Interviewer: The target is a bacterial four helix bundle protein: MNKFELEERLIWFAVRIIELSNHLPDTKAGNHLSGQLVRSGTSPALNYGEAQSAESSKDFVHKMGVCLKELRETFINIKIIKYGNLTDDKTLLDWCFGENNELISIFVKSIETSKKNNSKK

The starting minibinder is: MNMEKLFRLVLALLSGFVESEEIKADIEKRLRAVKDSATSLKDFFDNAIKLAEYQHAKYPAEAYTEEQLKAIIRILKGAYEVPKAS

Here is the predicted structure of the unmutated complex.
């Protein structure tokens, strides 16, 4: 997967996270979770552009790490929604769950590859 | 559409990445004015985009970088234009 394709996936993921957040209950707990989810779920798209413009391999690994941290935080919140039955839109929820999991794997692999290339020097 | 909920979701997008409390407060104040004066859903999203552009111009690097602003704009356009799924 090239960097353009990954950026498109992150943008689409962010849009679907906003949609998922809109489907949470209009309660104190649901509104709190919605805010956390939008912040963490949109952050990878916002940070990936910075990683593409990294000044060094070390800077790239760091910025990719920020994206991964936010994806893991988002995944925890999606699990809370799933196990708490906080939305009736199971199709959207399952898509977000699956895509989040795939994105985590992509970022883990990308960071590992970058670290290996750095150690060969 | 619940405009108060929409305001909170867009606020989370626009301010959630910003660390400065001063800039966050400015974003919230201005987005609330956008919500209160909005004539339509489209008007709200168009002015939310303009607000993001304003914050980038006023606080370069402290609010958003150019790459971050591009992503924010694409997300806002996508959120407005996503078909309602059944």

Designer: All structures and binding effects here are inferred by computation, not measured.

Interviewer: Binder K5, in helix 1, rests against target N22 and hydrogen bonds to the backbone of N22 and L24. With K to E at position 5, would the binder hold on more firmly?

Designer: No, far less firmly, by prediction, and no reliable bound arrangement emerges. Lysine can donate hydrogen bonds to backbone carbonyls and glutamate cannot, which probably explains the loss. The starting design remains the parent.

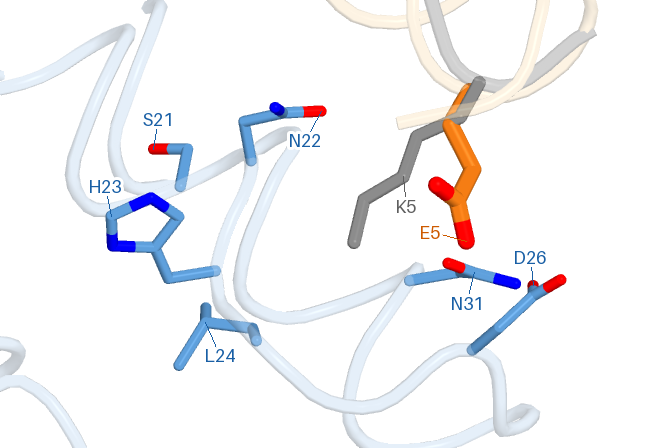
K to E at position 5, overlaid on the parent's pose near target N22 and L24, with the old side chain gray, the new one orange and target residues blue. In every panel, a dashed line is a polar contact in that particular model; the text counts only contacts that most of the models share.

Interviewer: Binder E67, in helix 4, touches target G49 and lies near target E7. What's the likely effect of E to S at position 67?

Designer: Likely a gain in binding. Serine still meets G49 and adds a hydrogen bond to target E50. Removing a negative charge beside E7 plausibly relieves repulsion too. This mutant becomes the parent.

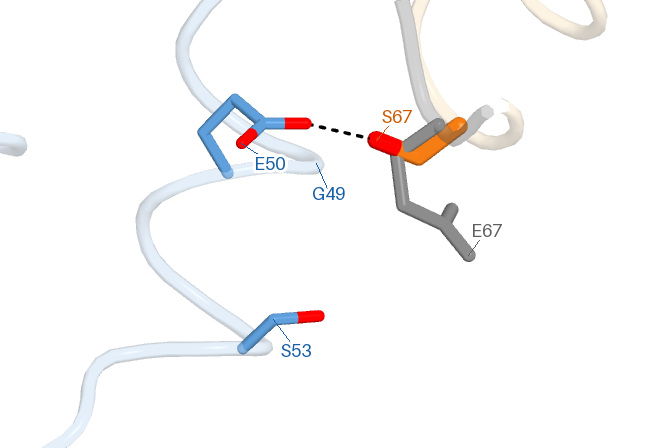
E to S at position 67, with target G49, E50 and S53.

Interviewer: Binder A12, in helix 1, sits against target V38. By your best estimate, does A to N at position 12 strengthen, weaken or preserve binding?

Designer: Weakens it, by this estimate. Asparagine still touches V38, but its polar amide may give up water without finding a hydrogen bond partner on that greasy surface. Alanine stays.

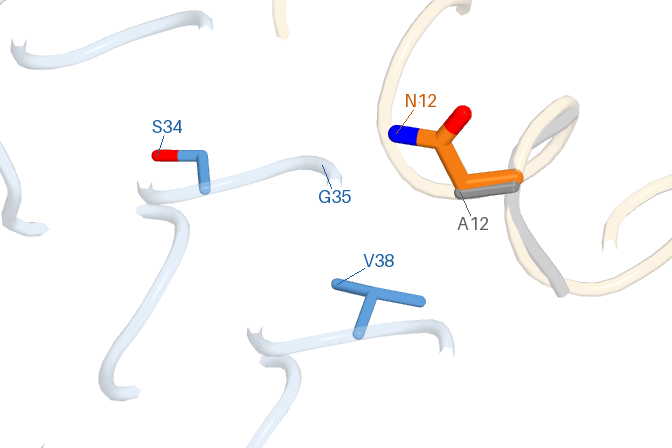
A to N at position 12, with target S34, G35 and V38.

Interviewer: Binder L13, also in helix 1, leans on target T42. Does the mutant with L to Y at position 13 lose affinity?

Designer: Yes, predicted affinity falls sharply, and the mutant cannot be placed on the target with confidence. Tyrosine's larger, rigid ring may not fit where leucine does. The parent keeps leucine.

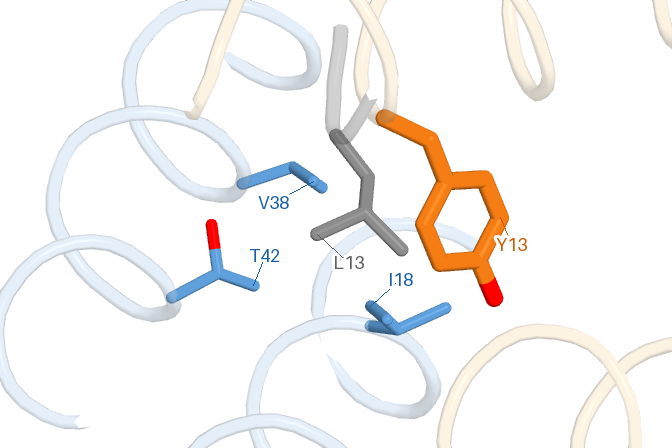
L to Y at position 13, with target I18, V38 and T42.

Interviewer: Binder T65, in a loop, touches target E50 and hydrogen bonds to it. Is binding preserved, improved or reduced following T to I at position 65?

Designer: Greatly reduced, in the prediction, with no dependable pose. Isoleucine branches like threonine but lacks its hydroxyl, so the missing hydrogen bond is a likely cause. Threonine stays.

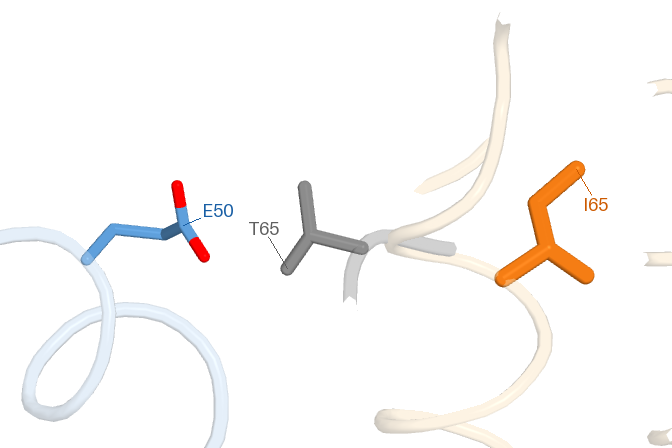
T to I at position 65, overlaid on the parent's pose beside target E50.

Interviewer: Binder I72, in helix 4, contacts target L46. Can you tell me whether I to P at position 72 damages the interface?

Designer: Yes, binding likely suffers badly, and the binder's placement becomes uncertain. Proline lacks the backbone amide hydrogen that a helix relies on, so it may distort helix 4 as well as disturb the hydrophobic contact. The parent is unchanged.

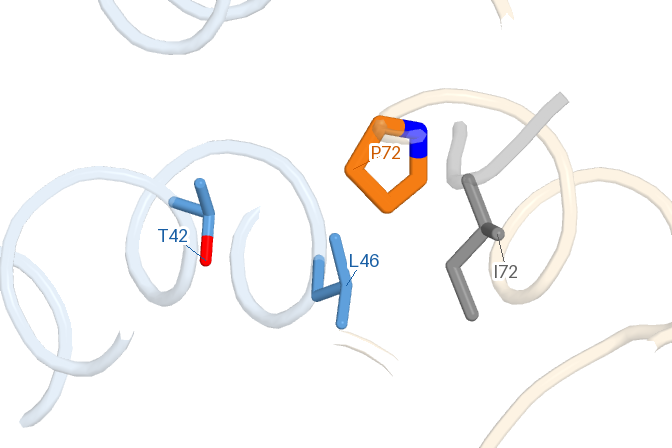
I to P at position 72, overlaid on the parent's pose near target T42 and L46.

Interviewer: Binder N2, in a loop, only grazes target D26 in this parent. Would N to R at position 2 give a firmer hold?

Designer: No, the predicted hold is about as firm as before. Arginine also just brushes D26, so the opposite charges apparently never form a useful pair. Asparagine stays.

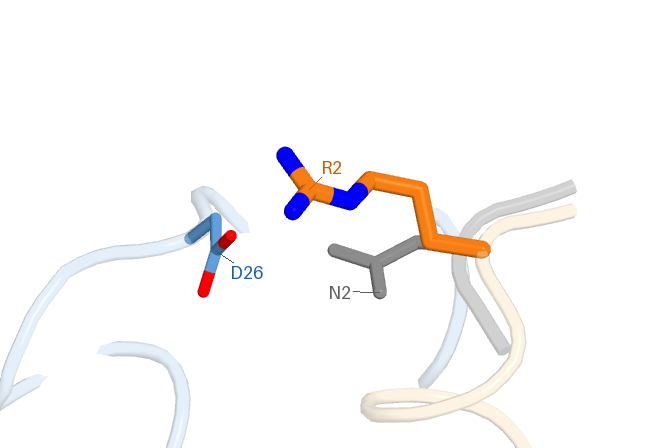
N to R at position 2, with target D26.

Interviewer: Binder I75, in helix 4, nestles against target I11 and A14. What's the likely effect of I to L at position 75?

Designer: Likely a large loss in binding. Leucine keeps both contacts and reaches target T42, but binder S67 loses its contact with target G49 and its hydrogen bond to target E50. The different branching may shift the helix, letting a conservative mutation act at a distance. Isoleucine stays.

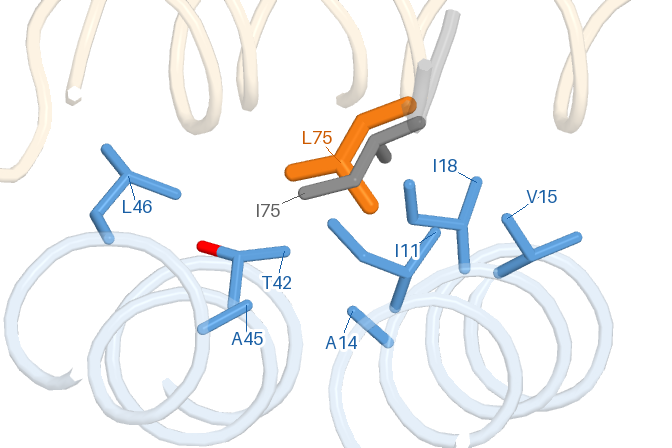
I to L at position 75, with target I11, A14 and T42 among the surrounding residues.

Interviewer: Binder F17, in a loop, lies against target L46. Would you estimate that F to K at position 17 strengthens, weakens or preserves binding?

Designer: Weakens it greatly, by this estimate. Lysine finds no lasting partner. Binder K5 trades its hydrogen bond to target N22 for one to target S34, while binder A12 and S67 slip off target V38 and G49, respectively. Losing the L46 contact without a local replacement may unsettle the wider interface. The mutation is dropped.

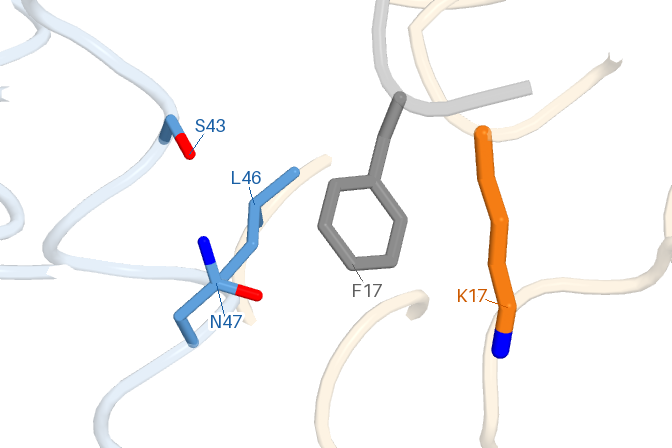
F to K at position 17, with target S43, L46 and N47.

Interviewer: The parent thus still has F17 against target L46. Does the mutant with F to Q at position 17 lose affinity?

Designer: No, it gains predicted affinity. Glutamine keeps the L46 contact and hydrogen bonds to target N47. Binder L13 now reaches L46 too, and binder Q68 bonds to N47. Unlike lysine, the neutral amide seems to suit this partly greasy, partly polar spot. This mutant becomes the parent.

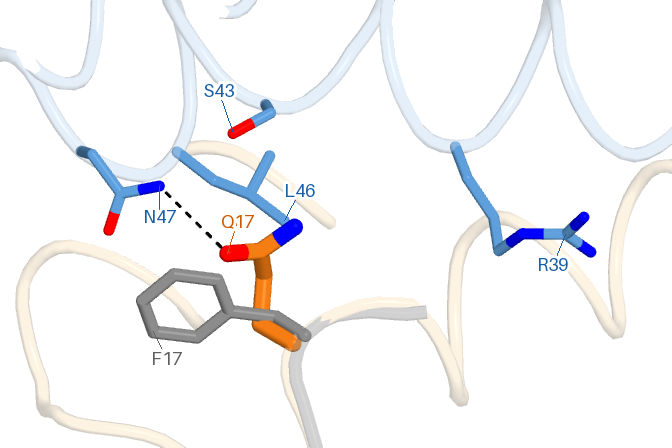
F to Q at position 17, with target R39, S43, L46 and N47.

Interviewer: Binder P83, late in helix 4, has no consistent contact with the target. Is binding preserved, improved or reduced after P to F at position 83?

Designer: Improved, as modelled. Phenylalanine lies across target I18, E19 and N22. Binder L9 leaves target S34 and V38 for I18, binder A12 meets target G35, and binder Q17 adds a hydrogen bond to target S43. The ring probably helps by covering more surface, though removing proline may also help the helix. This is the new parent.

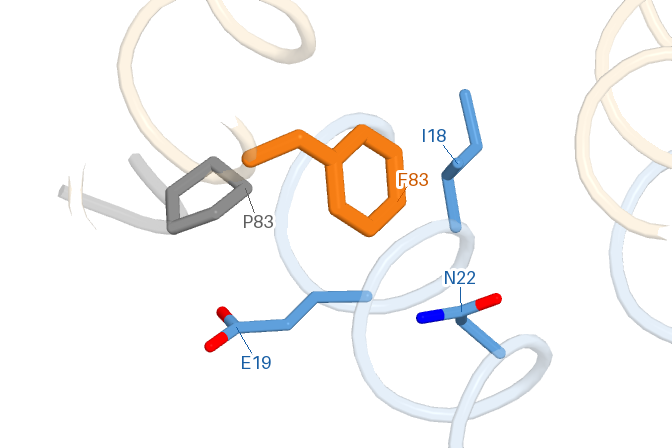
P to F at position 83, with target I18, E19 and N22.

Interviewer: Binder R8, in helix 1, forms a salt bridge with target D26, and touches and hydrogen bonds to target N31. Does R to K at position 8 damage the interface?

Designer: No, binding likely holds. Yet lysine makes no stable contact, binder N2 loses a hydrogen bond to D26, and binder A12 leaves target G35. The contacts don't explain this tolerance. Arginine stays.

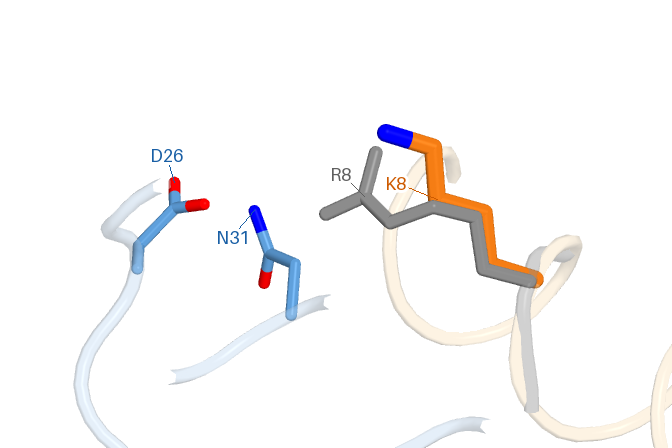
R to K at position 8, with target D26 and N31.

Interviewer: Binder S67 touches target G49 and hydrogen bonds to target E50. With S to N at position 67, would the binder grip more firmly?

Designer: No, about as firmly as before, by prediction. Asparagine keeps those interactions and adds a hydrogen bond to target S53, while binder A12 loses target G35. Either neutral polar side chain seems adequate here. The parent keeps serine.

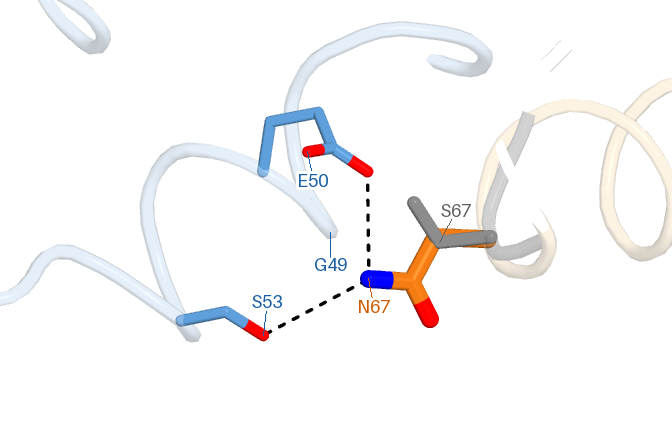
S to N at position 67, with target G49, E50 and S53.

Interviewer: In the parent, A12 sits against target G35 and V38. What's the likely effect of A to M at position 12?

Designer: Likely no real change. Methionine keeps both contacts and extends to target R39, while binder V82 loses touch with target W12. Since a larger residue fits, asparagine's earlier trouble was probably polarity or shape rather than size alone. Alanine stays.

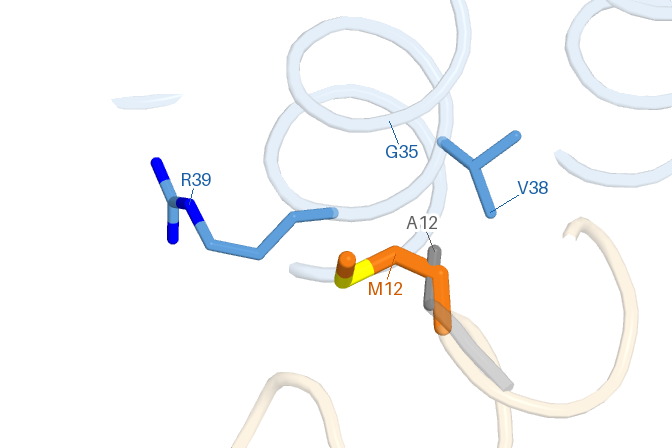
A to M at position 12, with target G35, V38 and R39.

Interviewer: Binder Q68, in helix 4, rests on target L46. What's your best estimate for Q to E at position 68: stronger, weaker or preserved binding?

Designer: Much weaker, by this estimate. Glutamate has no persistent target contact. The hydrogen bonds from binder N2 to target D26 and binder R8 to target N31 disappear, as does the packing of binder Q17 against target S43. With shape nearly unchanged, the likely culprit is negative charge, perhaps repelled by target E50. Glutamine stays.

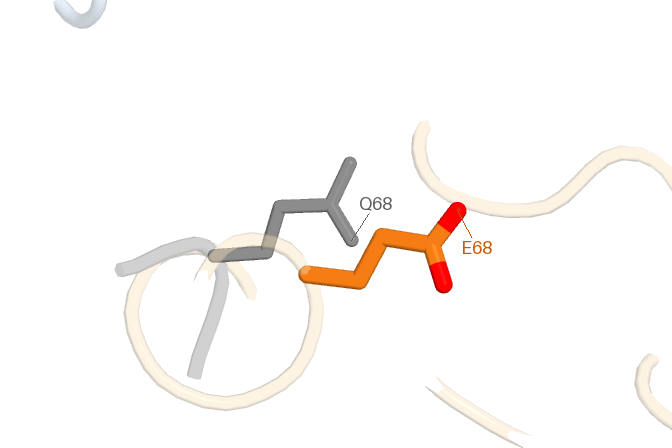
Q to E at position 68, with the parent overlaid on the mutant's pose and no target residue near enough to draw.

Interviewer: Binder R74, in helix 4, forms salt bridges with target E7 and E8 and touches target I11. Does R to K at position 74 cost affinity?

Designer: No, predicted affinity is preserved. Lysine keeps all those interactions, although binder A12 parts from target G35. A positive charge on a long side chain appears sufficient. The parent keeps arginine.

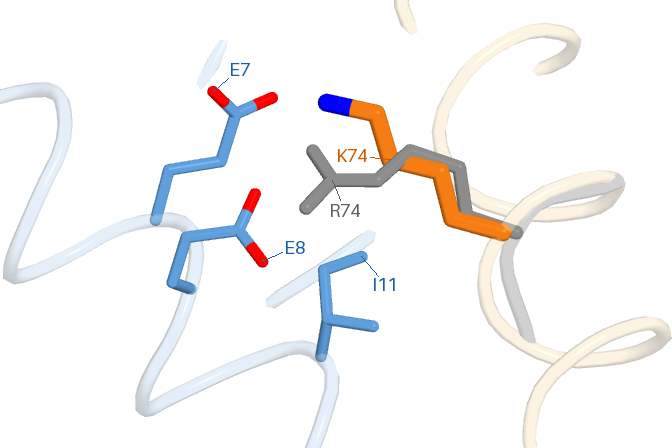
R to K at position 74, with target E7, E8 and I11.

Interviewer: Which design comes out best overall?

Designer: The one carrying E to S at position 67, F to Q at position 17 and P to F at position 83. It is predicted to bind far better than the start, with a confidently modelled interface. Its sequence is: MNMEKLFRLVLALLSGQVESEEIKADIEKRLRAVKDSATSLKDFFDNAIKLAEYQHAKYPAEAYTESQLKAIIRILKGAYEVFKAS

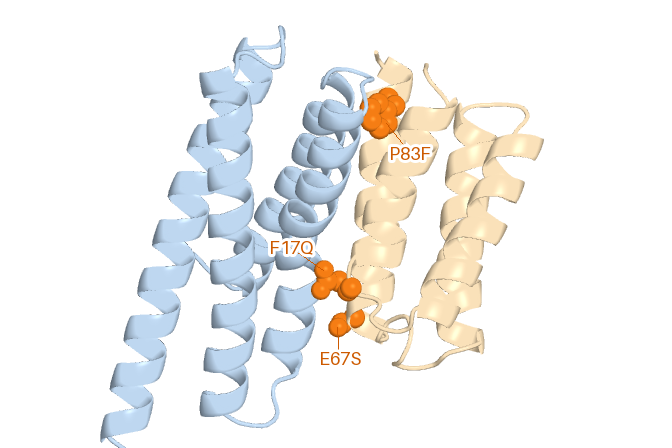
The whole final complex, with the target pale blue, the binder pale orange and the side chains that differ from the start as orange spheres.

Interviewer: So what does this target want from a binder?

Designer: The predictions favor closely fitted hydrophobic side chains on helices 1 and 4: binder L13 on target T42, binder I72 on target L46, binder I75 on target I11 and A14, and binder F83 across target I18, E19 and N22. Around these they favor hydrogen bond donors: binder K5 for the target backbone, binder Q17 for target S43 and N47, and binder T65 plus serine or asparagine at 67 for target E50. Binder position 74 takes arginine or lysine opposite target E7 and E8, while position 68 prefers neutral glutamine.

There is some modelled latitude at binder positions 2 and 8, and position 12 accepts alanine or methionine. The predictions argue against glutamate at binder positions 5, 67 and 68, asparagine at 12, tyrosine at 13, lysine at 17, isoleucine at 65, proline at 72, and even leucine at 75.